# Nanobody variants against Sigma-54 modulation protein

The target is Sigma-54 modulation protein from Alphaproteobacteria.

Target sequence: MKMTDLRVRVTGRNLDVGETMRTKITEDLNRGIARYSSSRDGDAVVTLSKERHLYIVEILLHLDSKVSLEVKADAAEPHAAFAQALEKIEKRVRRTKRKLTDHHNSEKEKGLAAD

Starting nanobody, numbered sequentially along the chain: EVQLVESGGGLVQAGGSLRLSCAASGSNFSDSLLRWYRQAPGKQRELVASIFTARLIFYVDSVKGRFTISRDNAENTLYLQMNSLKPEDTAVYYCWDLDLSTSNKEYWGQGTQVTVSS

All structures and binding outcomes here are computed predictions, with no measurements behind them.

## R55H

In the binder's CDR2, R55 forms salt bridges with target D41 and D43, hydrogen bonds to D41 and H62, and lies against both. Is R55H worth making?

Prediction: Probably not; binding is expected to fall. H55 keeps only the contact with target H62. Histidine is shorter and mostly uncharged, so it likely cannot replace arginine beside these aspartates.

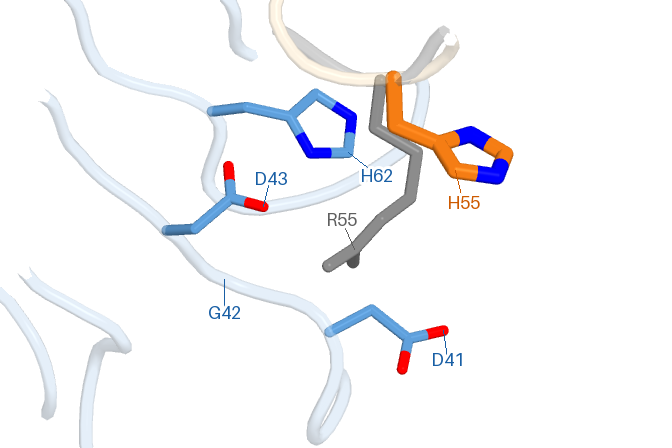
R55H near target D41, D43 and H62, with the old side chain gray, the new one orange and target residues blue. In every panel, a dashed line is a polar contact in that particular model; the description keeps to bonds found in a majority of the models.

## L100M

Binder L100, in CDR3, rests on target T11 and V45 and hydrogen bonds to R9 through its backbone. Would L100M compromise the binder's hold?

Prediction: Unlikely; the hold would probably tighten. M100 keeps those contacts and also lies along target R9, while binder L98 reaches T11. A flexible, unbranched side chain may fit this strand surface better. This variant becomes the parent sequence.

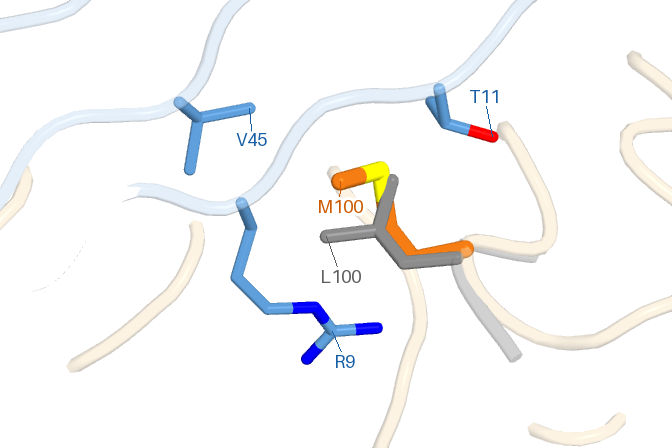
L100M beside target R9, T11 and V45.

## R35Y

Binder R35, in CDR1, forms salt bridges with target E58 and E70, though it also sits near the positive R13. Would R35Y tighten or loosen the grip?

Prediction: Loosen it greatly. No reliable bound structure emerges. A neutral ring cannot balance the glutamates, which probably matters more than easing repulsion from target R13.

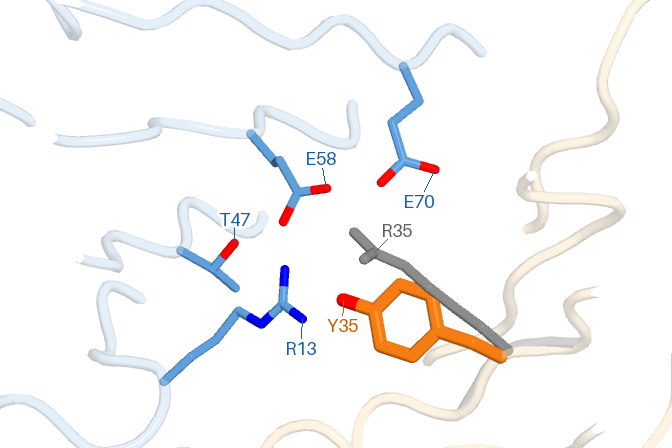
R35Y laid onto the parent's pose, near target R13, E58 and E70.

## F58Y/E106D

Binder F58, in CDR2, lies against target L69 and E70. Binder E106, in CDR3, contacts target R13, forms a salt bridge with it and hydrogen bonds to N14. What is the likely effect of F58Y/E106D?

Prediction: A gain in binding. Y58 keeps the same partners. D106 keeps the R13 interactions and side-chain bonding to N14, but loses the backbone hydrogen bond. Binder R35 no longer sits close to target R13, which may ease repulsion, while binder F52 and W96 lose contact with target R9 and R13, respectively. Neither replacement can be credited alone, and both join the parent sequence.

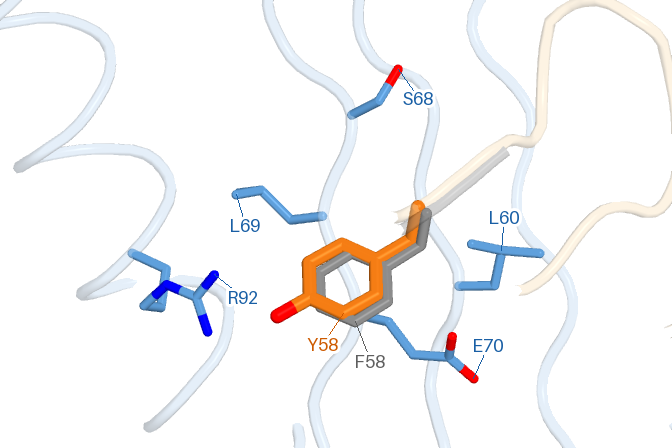
F58Y beside target L60, L69 and E70.

## Y58P/L98Y

Binder Y58 covers target L69 and E70, and L98 in CDR3 leans on target R13. Is binding impaired by Y58P/L98Y?

Prediction: Yes, severely. The model finds no convincing way to dock this variant. Proline removes the aromatic surface and may distort the binder's strand, but the bulkier tyrosine at 98 could also contribute.

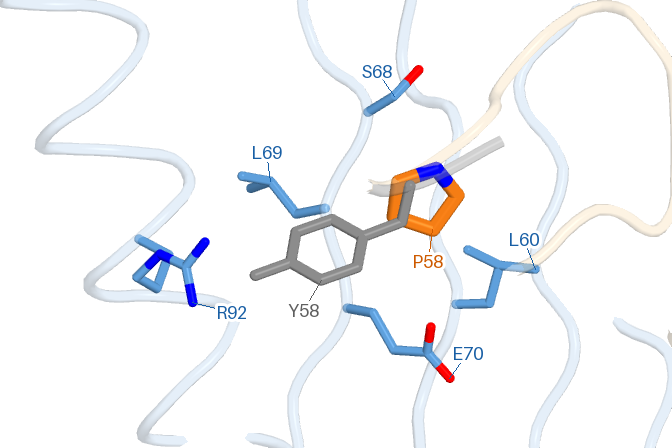
Y58P laid onto the parent's pose, near target L60, L69 and E70.

## R35Y with Y58 and D106 in place

In the current parent sequence, R35 still pairs with target E58 and E70 but is clear of R13. Is R35Y worthwhile in this setting?

Prediction: Probably not; a large drop in binding is expected. Again the complex cannot be placed with confidence. The same result in both backgrounds suggests that the arginine's salt bridges anchor the interface.

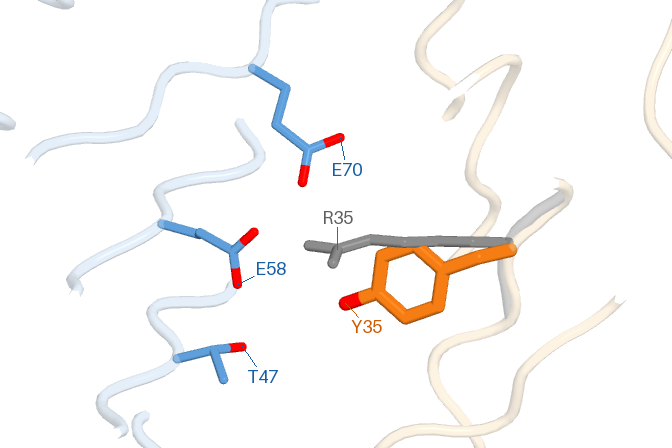
R35Y laid onto the parent's pose, near target T47, E58 and E70.

## S50K

Binder S50, in CDR2, hydrogen bonds to target E70. Would S50K weaken the binder's hold?

Prediction: Yes, it likely would. K50 forms salt bridges with target E58 and E70, but binder R35 loses E70 and again lies near target R13. Binder Y58 also loses contact with target L69, and M100 loses its hydrogen bond to R9. The long lysine seems to compete with R35 and unsettle its neighbours, so new salt bridges need not be a net gain.

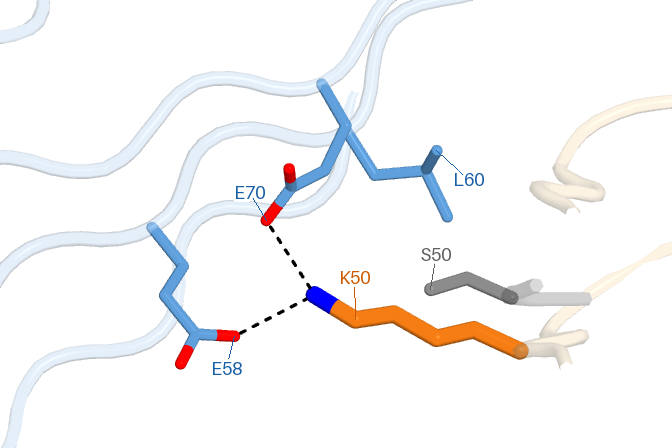
S50K beside target E58, L60 and E70.

## F52Y/L98F

Binder F52, in CDR2, sits on target V45, and L98 touches target R13. Would F52Y/L98F tighten or loosen the grip?

Prediction: Neither, most likely. Y52 stays on V45 and adds a hydrogen bond to target R9, while F98 spans T11 and R13. Binder R35 comes near target R13 again, which might offset the added contacts. The parent sequence is unchanged.

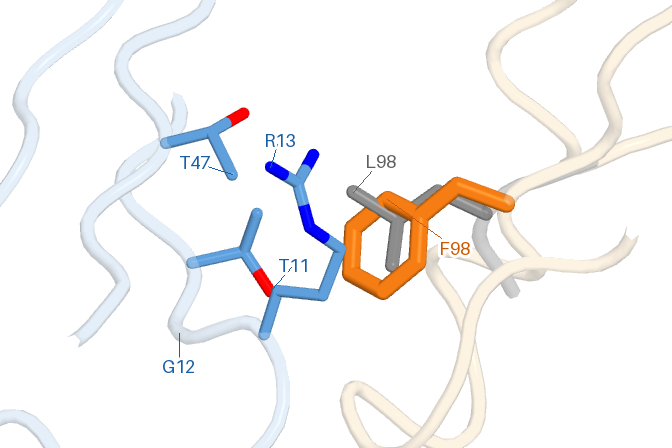
L98F beside target T11, G12 and R13.

## F52H/N104L

Binder F52 rests on target V45, while N104 in CDR3 makes a backbone-to-backbone hydrogen bond with target N14. What is F52H/N104L likely to do?

Prediction: Cause a large loss in binding. No dependable binding arrangement is found. Histidine is a more polar partner for valine, and leucine might change the CDR3 shape that allows the backbone bond. Their effects cannot be separated.

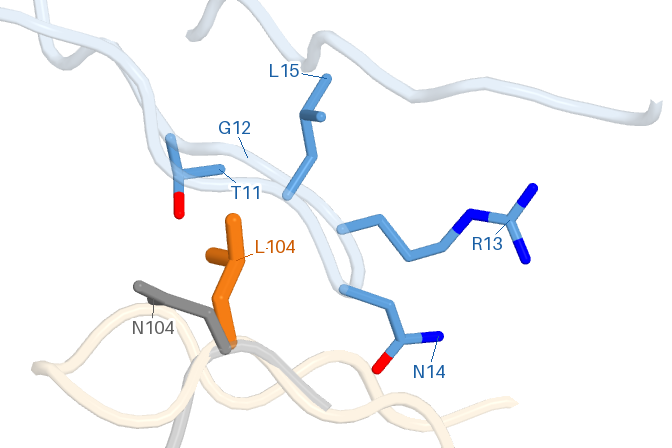
N104L laid onto the parent's pose, near target G12, R13 and N14.

## F52E/M100Y

Binder F52 and M100 both touch target V45. M100 also contacts target R9 and T11, with a backbone hydrogen bond to R9. Does F52E/M100Y impair binding?

Prediction: Yes, heavily. E52 gains a salt bridge with R9, and Y100 still touches R9 and T11, but neither covers V45. The backbone bond to R9 disappears, and binder R55 no longer lies against target H62. Uncovering the hydrophobic valine plausibly costs more than the new charge pair returns, though neither replacement is tested alone.

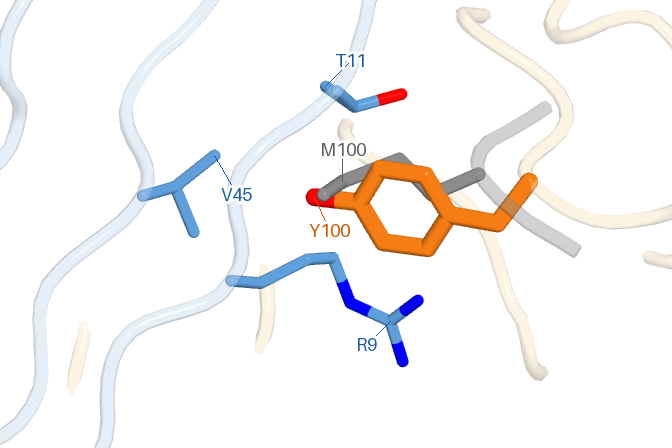
M100Y beside target R9, T11 and V45.

## S50N

Binder S50 offers target E70 a hydrogen bond from a very small side chain. Is S50N worth trying?

Prediction: Probably not; binding is expected to decline. N50 still bonds to E70, and binder W96 gains contact with target R13, so the contacts do not explain the loss. Together with S50K, the result suggests little room for anything larger than serine.

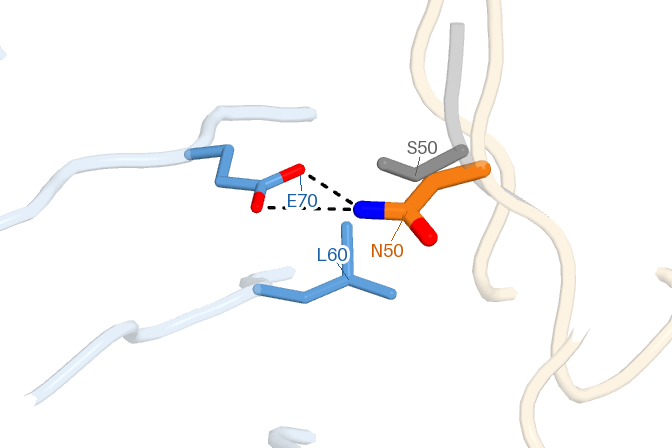
S50N beside target L60 and E70.

## M100L

Binder M100 stretches across target R9, T11 and V45, its backbone bonded to R9. Would restoring leucine with M100L compromise the hold?

Prediction: Yes, probably. L100 keeps T11 and V45 but loses both the packing and the hydrogen bond with R9. Leucine made that bond in the starting design, so the more consistent advantage of methionine appears to be its side-chain contact with R9.

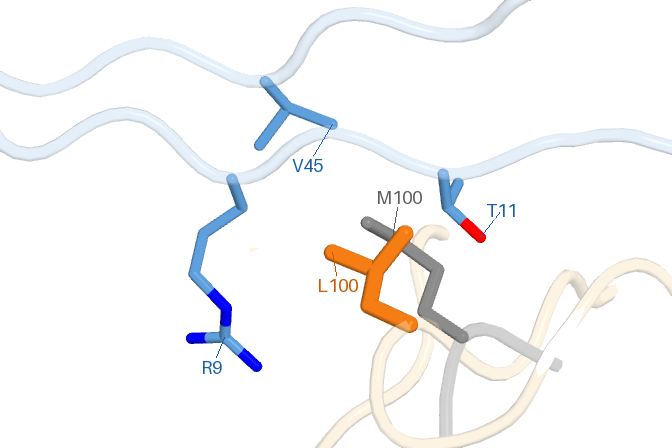
M100L beside target R9, T11 and V45.

## Y58M/M100F

Binder Y58 lies over target L69 and E70, and M100 meets target R9, T11 and V45. Would Y58M/M100F make the grip tighter or looser?

Prediction: Much looser. M58 keeps E70 but trades L69 for L60. F100 touches the same residues as methionine, without the backbone bond to R9. Binder S50 also loses its bond to target E70, and L98 its contact with R13. Losing the ring at 58, adding a rigid one at 100, or both may shift how the binder sits.

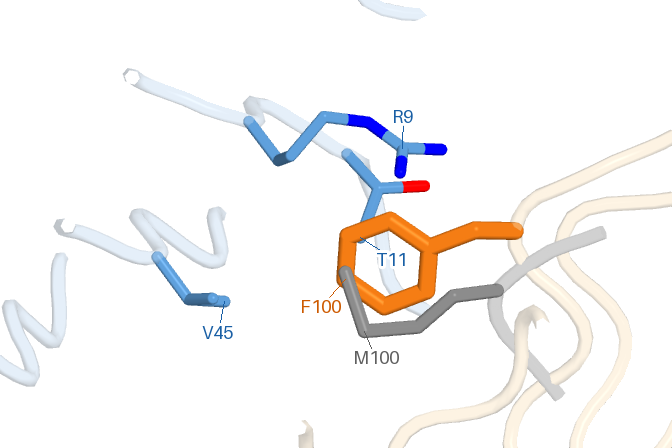
M100F beside target R9, T11 and V45.

## L98F

Binder L98 rests against target R13. What is the likely effect of L98F on its own?

Prediction: No real change in binding. F98 adds contact with target T11 and binder W96 meets R13, but binder R35 again approaches that arginine's positive charge. The position seems to accept a larger hydrophobic group without benefiting, so the parent sequence keeps leucine.

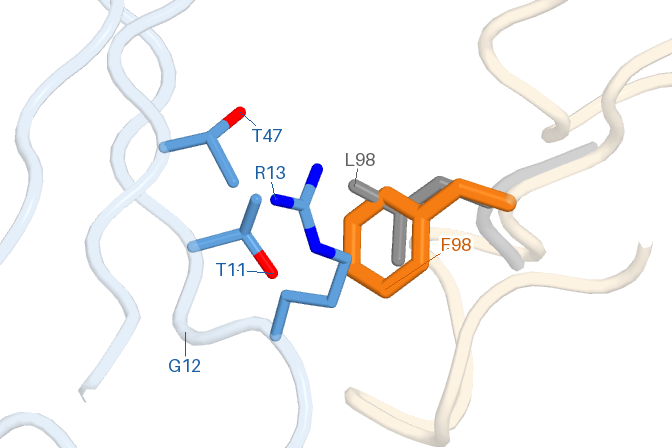
L98F beside target T11, R13 and T47.

## S101G

Binder S101, in CDR3, only grazes target R9. Is binding impaired by S101G?

Prediction: No, it is preserved. G101 is just as peripheral, and binder L98 picks up contact with target T47. The serine side chain probably contributes little. With no gain expected, the replacement is not carried forward.

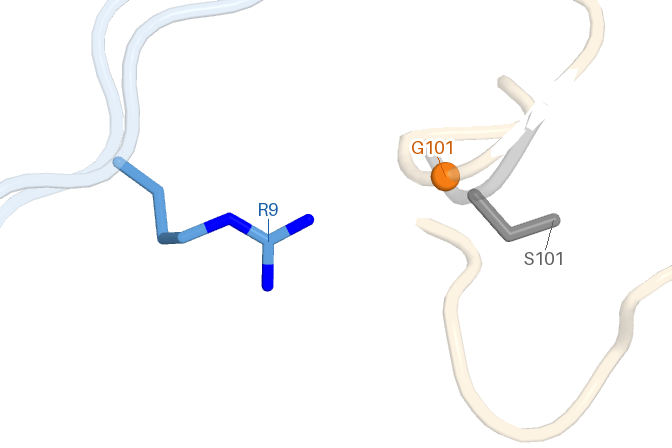
S101G near target R9.

## F52Y/I57T

In the binder's CDR2, F52 contacts target V45, while I57 makes only glancing contact with target L60 and S68. Is F52Y/I57T worth adopting?

Prediction: Not for binding; no change is expected. Y52 again keeps V45 and hydrogen bonds to target R9, and T57 remains at the margin. The extra bond may merely replace one that R9 makes with water. The parent sequence stands.

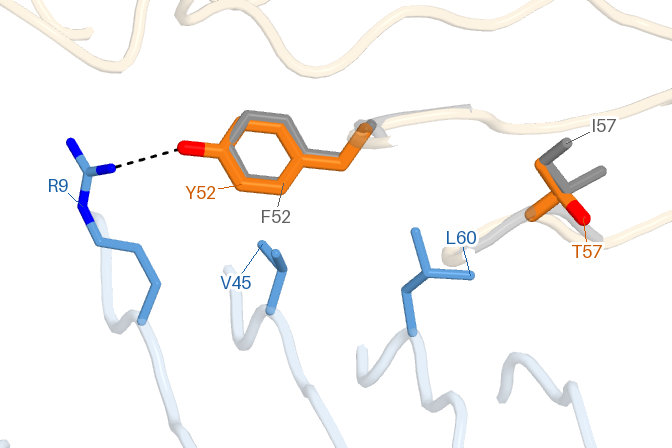
F52Y/I57T near target R9, V45 and L60.

## The resulting design

The best design carries F58Y/L100M/E106D. It is predicted to bind far better than the starting nanobody, with a confidently modelled interface.

Final sequence: EVQLVESGGGLVQAGGSLRLSCAASGSNFSDSLLRWYRQAPGKQRELVASIFTARLIYYVDSVKGRFTISRDNAENTLYLQMNSLKPEDTAVYYCWDLDMSTSNKDYWGQGTQVTVSS

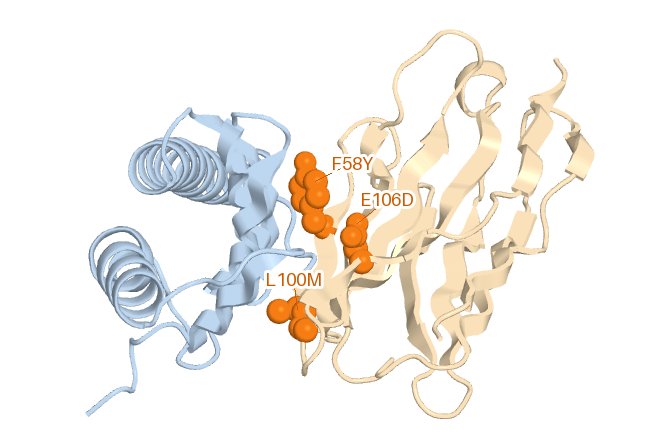
The whole final complex, with the target pale blue, the binder pale orange and the side chains that differ from the start as orange spheres.

## What this target wants from a binder

The predictions favor arginine at binder 35, facing target E58 and E70, and at 55, facing D41 and D43. Position 50 does best as a small serine bonded to E70. Target R13 and N14 are met by an acid at binder 106 and the backbone of N104. Binder D31 pairs with target R9 and L56 lies against L60 to H62, though neither was varied.

For packing, the predictions favor flexible methionine at binder 100 across target R9, T11 and V45, phenylalanine or tyrosine at 52 over V45, and an aromatic ring at 58 over L69 and E70. Tyrosine 58 and aspartate 106 are supported only as a pair. Position 98 accepts leucine or phenylalanine, and 57 and 101 appear tolerant.

The predictions argue against replacing either arginine or enlarging position 50. Histidine or glutamate at 52, proline or methionine at 58, tyrosine at 98, rings at 100 and leucine at 104 are also suspect, though each appears only alongside another replacement. An added salt bridge or hydrogen bond is not enough to predict stronger binding, especially when existing contacts are lost.